Mutations of a minibinder against the Arg58–His69 helix and the Pro14–Glu23 segment of archaeal VapC9

The surface covered by the binder lies on VapC9, an archaeal PIN-like domain-containing protein, and joins two neighbouring parts of the target: a helix that mixes arginines with leucines, and a helix end that runs into a short loop. The binder is an 82-residue helical minibinder. The structures described here were modelled and the outcomes computed; no binding was measured.

Target sequence: MKTIILDTNFLLVPGQVSLDIFEEIQRIMDEPYELAVLQGTLTELTTLSTTGKQIDQRAARLALQLIKHKALKIIPGSEAGYVDDLLVEKAQQNVVVATMDAALRRRILAKGSAIIGVRQKTHLYLRR

Starting design: MTVIERLREMANEVLEMLIAALESGKASESTIKLLWRIKNFLDTKIKYLEKKENGASEEELKEIKKELKAMMKEIKELAKEQ

In silico complex, binder last:
Amino acid sequence: MKTIILDTNFLLVPGQVSLDIFEEIQRIMDEPYELAVLQGTLTELTTLSTTGKQIDQRAARLALQLIKHKALKIIPGSEAGYVDDLLVEKAQQNVVVATMDAALRRRILAKGSAIIGVRQKTHLYLRR
Amino acid sequence: MTVIERLREMANEVLEMLIAALESGKASESTIKLLWRIKNFLDTKIKYLEKKENGASEEELKEIKKELKAMMKEIKELAKEQ
Repeated sequence: MKTIILDTNFLLVPGQVSLDIFEEIQRIMDEPYELAVLQGTLTELTTLSTTGKQIDQRAARLALQLIKHKALKIIPGSEAGYVDDLLVEKAQQNVVVATMDAALRRRILAKGSAIIGVRQKTHLYLRR
Repeated sequence: MTVIERLREMANEVLEMLIAALESGKASESTIKLLWRIKNFLDTKIKYLEKKENGASEEELKEIKKELKAMMKEIKELAKEQ
């Protein structure tokens, strides 16, 4: 059982481009998994849903509804300012981090955990 | 207003409909899928027009047009299920 933790920038992808990240995760994962977000990620999305450019607000509103609709697990213990550090702390063999952030990706891979990213706005990839 | 601008407005309207359908908690999975497919179609149509304006090859444009045709067929099938 893998736990896939999706960060803020990854959850904005469905509202920003034509990519159903959930269908894509099902396509690329070759073992059972559950989907999760950190509590701090919910806080970040809530802030984005009411601030910034209209397109970013819509993407954040969609992300919040998708979390509810897909019943993503909520991982407690994070504040918005520490989401990346907590993701690195959670990185371990049974965790996959889905992110668009190259610096975070390098930190996760250095811990021996896998990442999911977006390639060319058209598909997801899994990197170990 | 340009065709691309009009299509962007339509895509934003569909996204709002998708958000509202999800918020209701009562929309069927087929309705949610239909709205996703319509949004994807509009985004792909915008891509087609942008690439055409930027001088994309006939081969590239033909492939996108093939995608658009397949998307419309799926949209029509999903709409019948409503």

On the target, one side of the site is formed by Arg58, Arg61, Leu62, Gln65, Leu66 and His69, and the other by Pro14, Gly15, Gln16, the loop Val17–Asp20, and Glu23. The binder's first helix lay along the arginine–leucine side. Its second helix reached from His69 across to the loop, with Trp36 against Pro14, Leu62 and Leu66. Each variant below was compared with the incumbent, the best design up to that point.

1. The first variant carried I32H/N40Y, both in the binder's second helix. Ile32 had made only marginal contact with target His69, while Asn40 had packed against Ser18 of the loop. Predicted affinity was essentially unchanged, and the incumbent was kept. His32 still grazed His69 and Tyr40 still lay on Ser18, so the near-identical contacts are consistent with the neutral result.

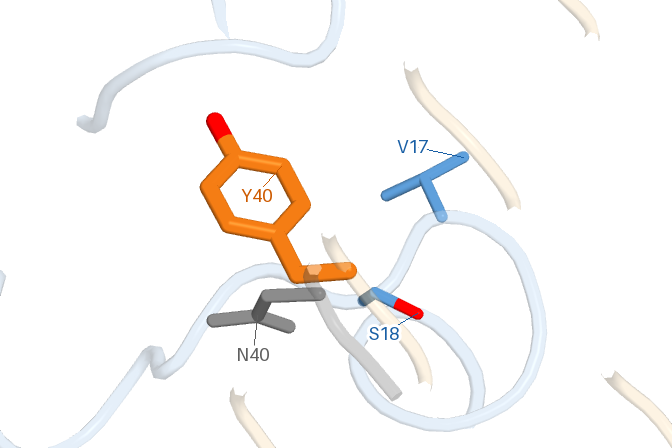
Close-up of N40Y near target Val17 and Ser18, with the old side chain in gray, the new one in orange and the target's residues in blue. The close-ups each come from a single predicted structure, whose polar contacts are dashed; only those that persist from model to model count as bonds in the text.

2. W36Y/N40Q changed two positions one helical turn apart. Trp36 had packed on target Pro14, Leu62 and Leu66, and Asn40 on Ser18. The variant was expected to be a much stronger binder and became the incumbent. Tyr36 now hydrogen-bonded to the backbone of Pro14 and Leu19 and packed on Leu19 and Asp20; Gln40 stayed on Ser18. Tyrosine's hydroxyl probably suited this polar loop edge, although the two mutations were not separated.

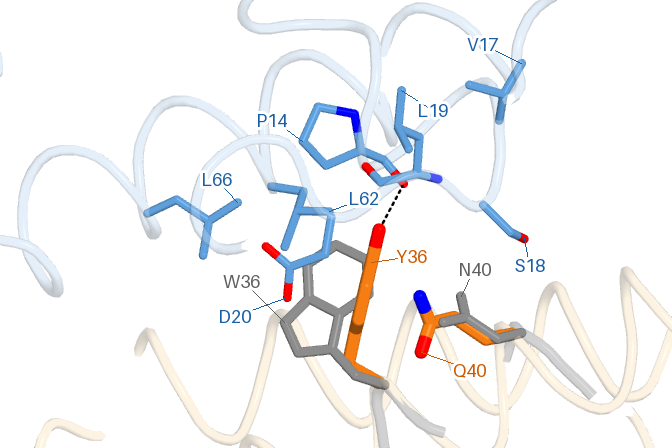
Close-up of W36Y/N40Q with target residues Pro14, Val17, Ser18, Leu19, Asp20, Leu62 and Leu66.

3. E29T/Y36I altered both ends of the second helix's contact surface. Glu29 had hydrogen-bonded to target His69, and Tyr36 had held the Pro14 and Leu19 backbone. The predicted effect was strongly negative, and the mutations were dropped. The model gave no reliable placement, so new contacts cannot be described. Isoleucine has no side-chain group able to hydrogen-bond, which may have contributed, as may the loss of Glu29.

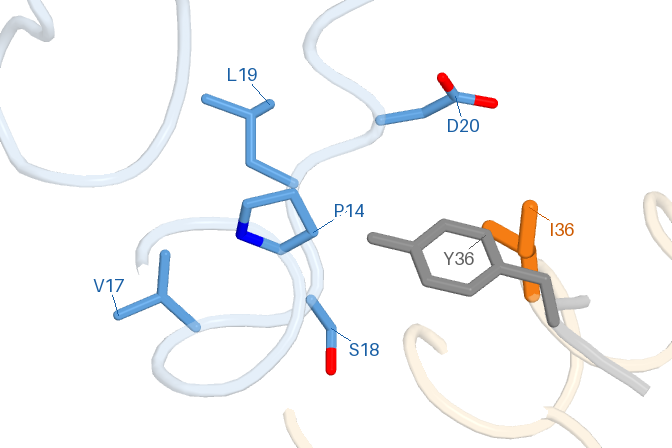
Close-up of Y36I with target residues Pro14, Val17, Ser18, Leu19 and Asp20.

4. In E16K/Q40N, the first helix lost Glu16, which had packed on target Arg58 and formed salt bridges with Arg58 and Arg61. Gln40 had rested on Ser18. The pair was predicted to diminish binding severely, and the incumbent stood. No dependable pose was obtained. A lysine facing two arginines would be expected to repel them, but the contribution of Asn40 remains unknown.

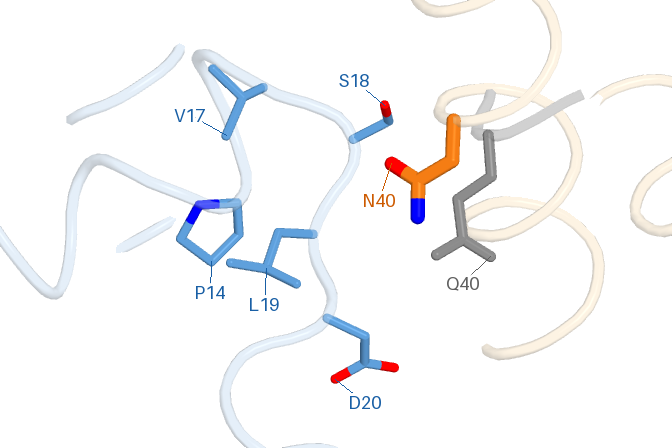
Close-up of Q40N with target residues Pro14, Val17, Ser18, Leu19 and Asp20.

5. E16G/R37V removed a charge from each helix: Glu16, paired with target Arg58 and Arg61, and Arg37, in a salt bridge with target Glu23. This was expected to be a far weaker binder and was not carried forward. Neither new residue held a lasting contact. The binder's own Glu23 gained a salt bridge with Arg61, and Tyr36 exchanged its bond to the Pro14 backbone for one to that of Asp20, while Ile32 lost His69. Uncharged side chains probably could not replace the lost ion pairs.

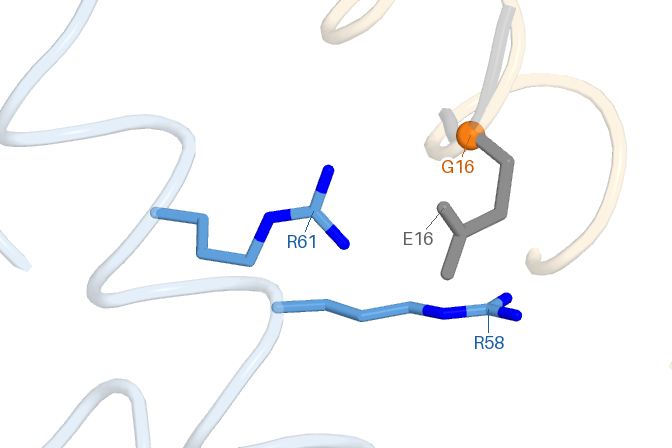
Close-up of E16G with target residues Arg58 and Arg61.

6. R37Q was tested alone, replacing the arginine that formed a salt bridge with target Glu23. Predicted affinity was lower, and Arg37 was retained. Gln37 made no stable contact with the target, and Tyr36 lost its hydrogen bond to the Pro14 backbone. Glutamine is polar but uncharged, which likely explains why it did not serve in arginine's place beside an acidic residue.

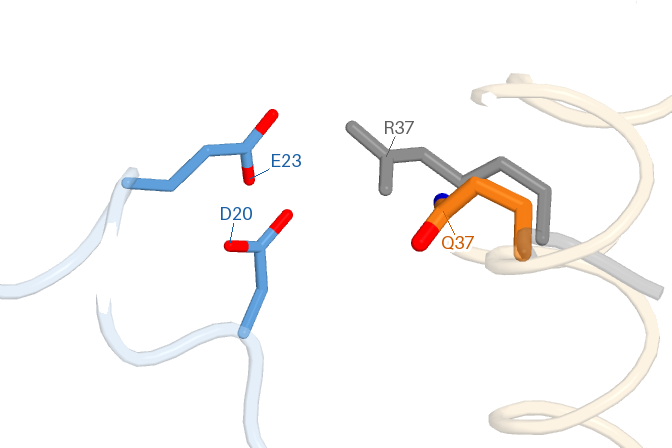
Close-up of R37Q with target residues Asp20 and Glu23.

7. L15D/D43N combined a first-helix mutation with one near the loop. Leu15 had packed on target Arg58, and Asp43 had both packed on and hydrogen-bonded to Ser18. The predicted effect was negative and large; the incumbent remained. Asp15 still touched Arg58, and Asn43 still touched Ser18 but without the hydrogen bond. Asn12 gained a hydrogen bond to Arg58 and Lys39 one to the Pro14 backbone, whereas Tyr36 lost its bond to that backbone and Ile32 its packing on His69. These mixed changes do not explain the size of the loss.

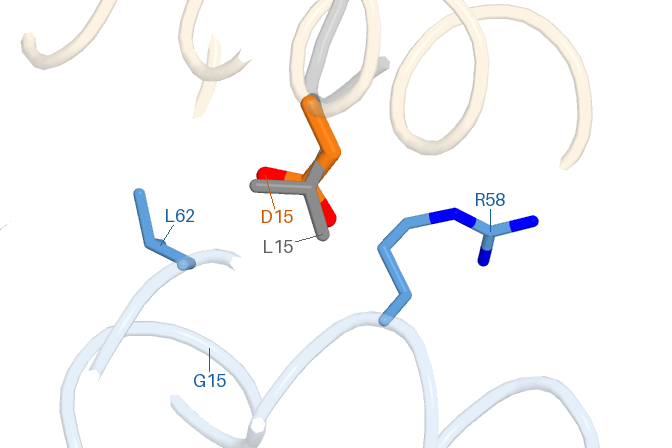
Close-up of L15D with target residues Gly15, Arg58 and Leu62.

8. L22F enlarged a first-helix side chain that had packed on target Gln65, Leu66 and His69. The variant was predicted to bind much more weakly, and Leu22 was kept. Phe22 touched the same three residues and also Leu62, while Ile32 lost His69. More contact thus did not mean a better prediction; the ring may have been too bulky here, though the contacts do not show it.

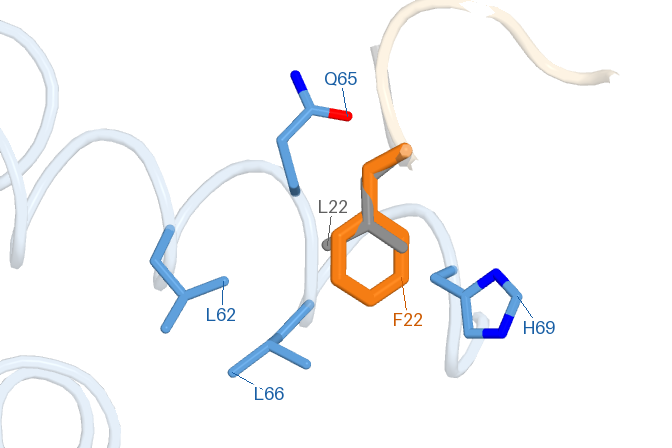
Close-up of L22F with target residues Leu62, Gln65, Leu66 and His69.

9. I19Q/E29Q placed glutamine in both contacting helices. Ile19 had packed on target Arg58, Arg61 and Leu62, and Glu29 had hydrogen-bonded to His69. Predicted affinity fell sharply, and neither mutation was adopted. The pose was too uncertain for contacts to be read. Exchanging greasy isoleucine for a polar side chain beside Leu62 is a plausible cause, but the effect of E29Q was not isolated.

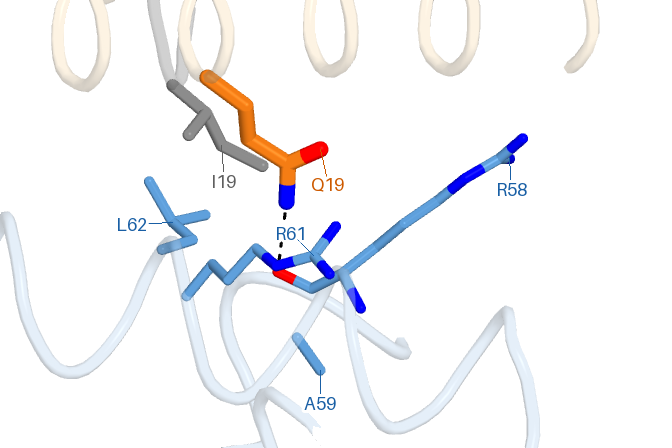
Close-up of I19Q with target residues Arg58, Ala59, Arg61 and Leu62.

10. T44K/E63K introduced two lysines, one late in the second helix and one in the third. Neither Thr44 nor Glu63 had held a steady contact with the target. The pair was predicted to boost binding, and the variant became the incumbent. The lysines made no steady contact either, so the modelled interface offers no explanation for the gain, nor does it show which mutation mattered.

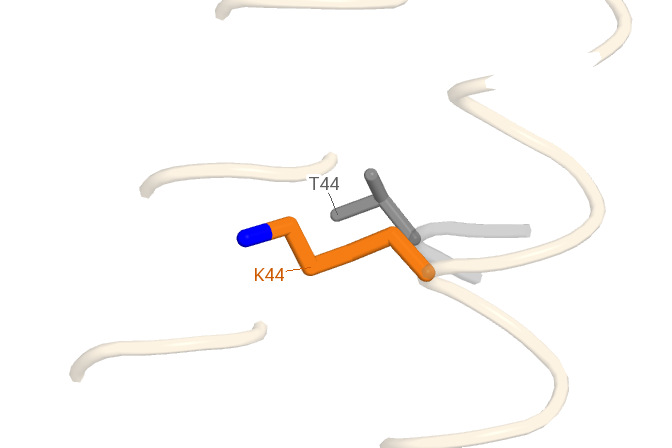
Close-up of T44K, where no target residue is close enough to be drawn.

11. I19W/Q40N returned to two positions in the contacting helices. Ile19 had packed on target Arg58, Arg61 and Leu62; Gln40 had packed on Ser18 and hydrogen-bonded to its backbone. This variant was expected to be a far weaker binder, leaving the incumbent in place. No trustworthy pose emerged. Tryptophan is much larger than isoleucine and may not have fitted, but Q40N could also have contributed.

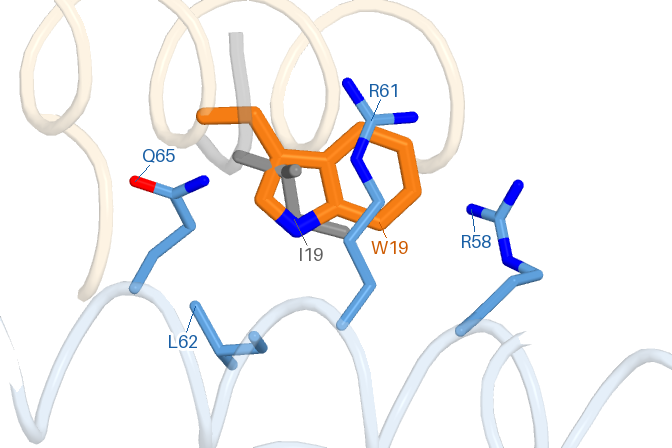
Close-up of I19W with target residues Arg58, Arg61, Leu62 and Gln65.

12. Y36A cut Tyr36 back to a methyl group. The tyrosine had hydrogen-bonded to the backbone of target Pro14 and Leu19 and packed on Pro14, Ser18, Leu19 and Asp20. Binding was predicted to suffer greatly, and Tyr36 stayed. Ala36 kept no stable contact, and Glu16 lost its packing on Arg58. With no other mutation present, the loss can be assigned to this position: alanine is probably too small and lacks the polar group.

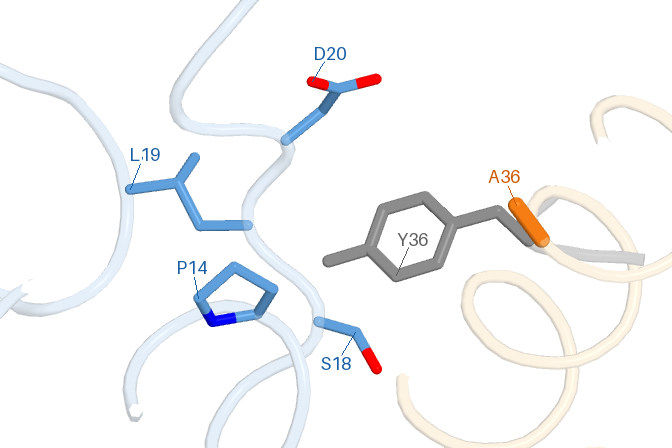
Close-up of Y36A with target residues Pro14, Ser18, Leu19 and Asp20.

13. N12L/Y36N paired a first-helix mutation with another replacement of Tyr36. Asn12 had packed on target Arg58, and Tyr36 had bridged Pro14 to Asp20. The predicted effect was heavily negative, and the pair was rejected. Leu12 still packed on Arg58, and Asn36 hydrogen-bonded to Asp20, but Leu15 lost Leu62 and Glu16 its packing on Arg58. Asparagine is polar but lacks tyrosine's aromatic surface, a likely part of the deficit.

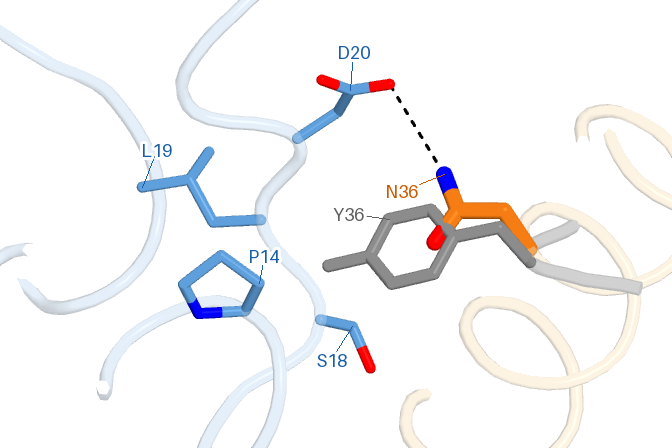
Close-up of Y36N with target residues Pro14, Ser18, Leu19 and Asp20.

14. L15K/K33E changed charge at two sites. Leu15 had packed on target Arg58 and Leu62, and Lys33 had only brushed target Glu23. Predicted affinity was much lower, and the incumbent was unchanged. The model settled on no clear arrangement. Both mutations set like charges near each other, lysine by Arg58 and glutamate by Glu23, so repulsion is a reasonable inference for either.

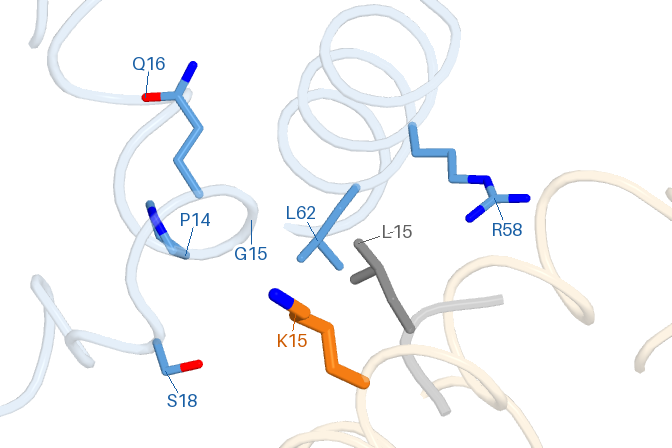
Close-up of L15K with target residues Pro14, Gly15, Gln16, Ser18, Arg58 and Leu62.

15. E16N tested the first-helix glutamate by itself. Glu16 had packed on target Arg58 and formed salt bridges with Arg58 and Arg61. The variant was predicted to be a far weaker binder, and Glu16 was retained. Asn16 made only slight contact with Arg58. Asparagine carries no charge to pair with the two arginines, which probably accounts for much of the loss.

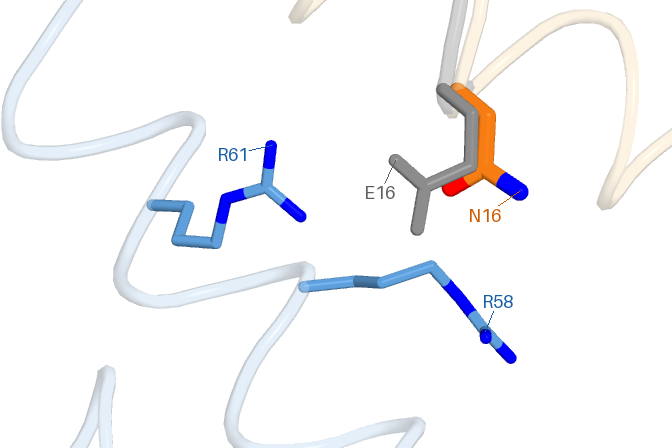
Close-up of E16N with target residues Arg58 and Arg61.

16. D43F replaced an acidic residue facing the loop. Asp43 had packed on target Ser18 and hydrogen-bonded to it. The variant was expected to be a stronger binder and replaced the incumbent. Phe43 packed on Gly15, Gln16, Val17 and Ser18. Asn12 gained a hydrogen bond to Arg58, Arg37 a salt bridge with Asp20, and Lys39 a hydrogen bond to the Pro14 backbone; Leu15 lost Leu62, Ile19 lost Arg58, and Tyr36 lost its bond to the Pro14 backbone. The larger aromatic side chain probably helped by covering more of this segment.

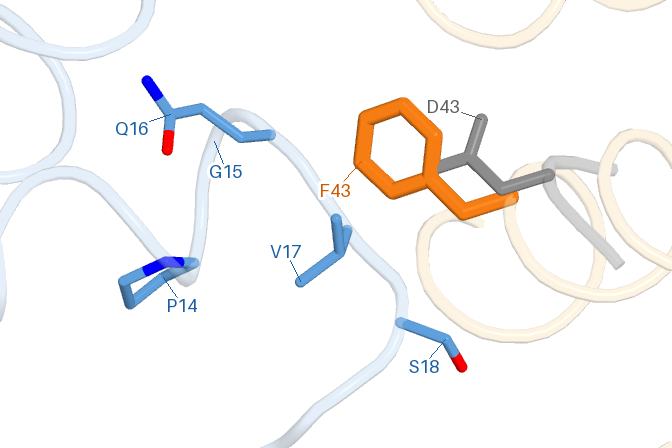
Close-up of D43F with target residues Pro14, Gly15, Gln16, Val17 and Ser18.

17. E16R reversed the charge at the residue that had packed on target Arg58 and formed salt bridges with Arg58 and Arg61. Predicted binding was strongly diminished, and the mutation was discarded. No firm pose was available. Arginine opposite two arginines would be expected to cause repulsion.

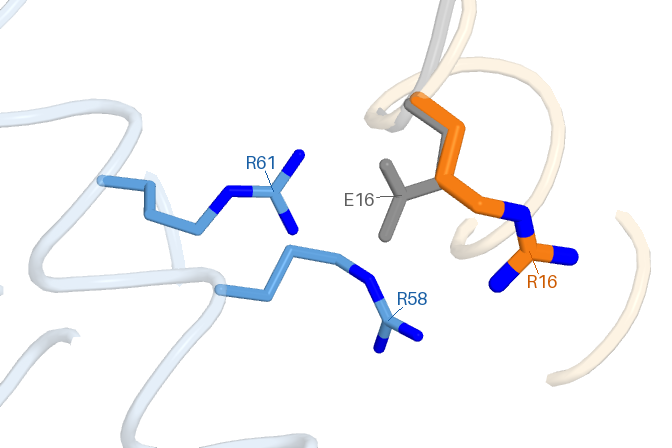
Close-up of E16R, laid onto the earlier design's pose, with target residues Arg58 and Arg61.

18. L22R/Q40M affected both contacting helices. Leu22 had packed on target Gln65 and His69; Gln40 had made two hydrogen bonds with Ser18, one from its own backbone and one from its side chain to the Ser18 backbone. The predicted effect was markedly negative, and the incumbent held. The pose was unresolved. Methionine's side chain is a poor replacement for glutamine's hydrogen bonding, and arginine adds charge where leucine had packed, but their effects cannot be divided.

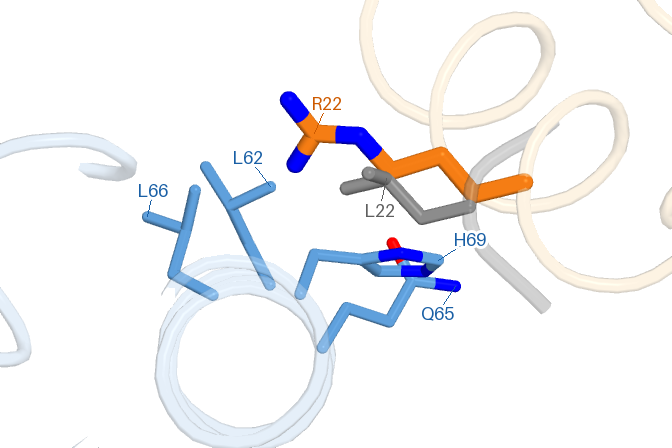
Close-up of L22R with target residues Leu62, Gln65, Leu66 and His69.

The best design overall was therefore the D43F variant, which also carried W36Y, N40Q, T44K and E63K. It was predicted to bind much more strongly than the starting design.

Final design: MTVIERLREMANEVLEMLIAALESGKASESTIKLLYRIKQFLFKKIKYLEKKENGASEEELKKIKKELKAMMKEIKELAKEQ

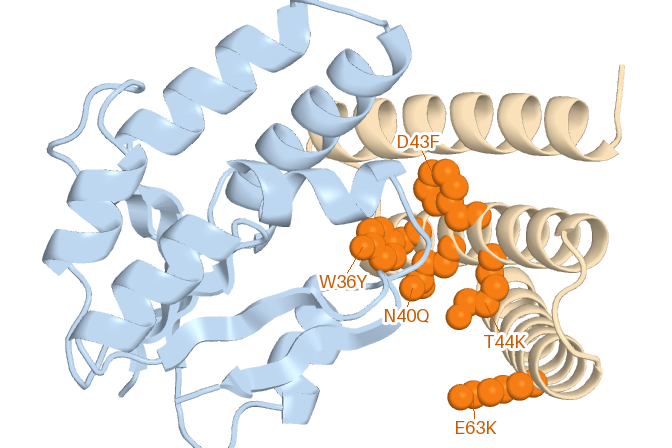
The whole final complex, with the target in pale blue, the binder in pale orange and the side chains that differ from the start shown as orange spheres.

Taken together, the predictions favor a binder that matches each half of this surface separately. Against Arg58 and Arg61, position 16 needs glutamate: asparagine and arginine each failed alone, and lysine and glycine failed in pairs. Position 37 needs arginine, facing target Glu23 and, in the final model, Asp20.

Along the Leu62–His69 side, leucine is favored at 22, where even phenylalanine alone was much worse. Leucine at 15 and isoleucine at 19 also appear preferable, but their replacements were tested only in pairs. The same doubt applies to Glu29, which meets His69.

At the loop, position 36 favors tyrosine, which combines an aromatic ring with a polar group; alanine alone was much worse. Phenylalanine at 43 improved the prediction by itself. Gln40 suits Ser18 in the model, but its own effect was never isolated. The gain from the lysines at 44 and 63 is similarly unassigned.

The predictions advise against positive charge facing the two arginines, loss of the charges at 16 and 37, and added bulk at 22. They also caution against judging a mutation by its number of contacts alone.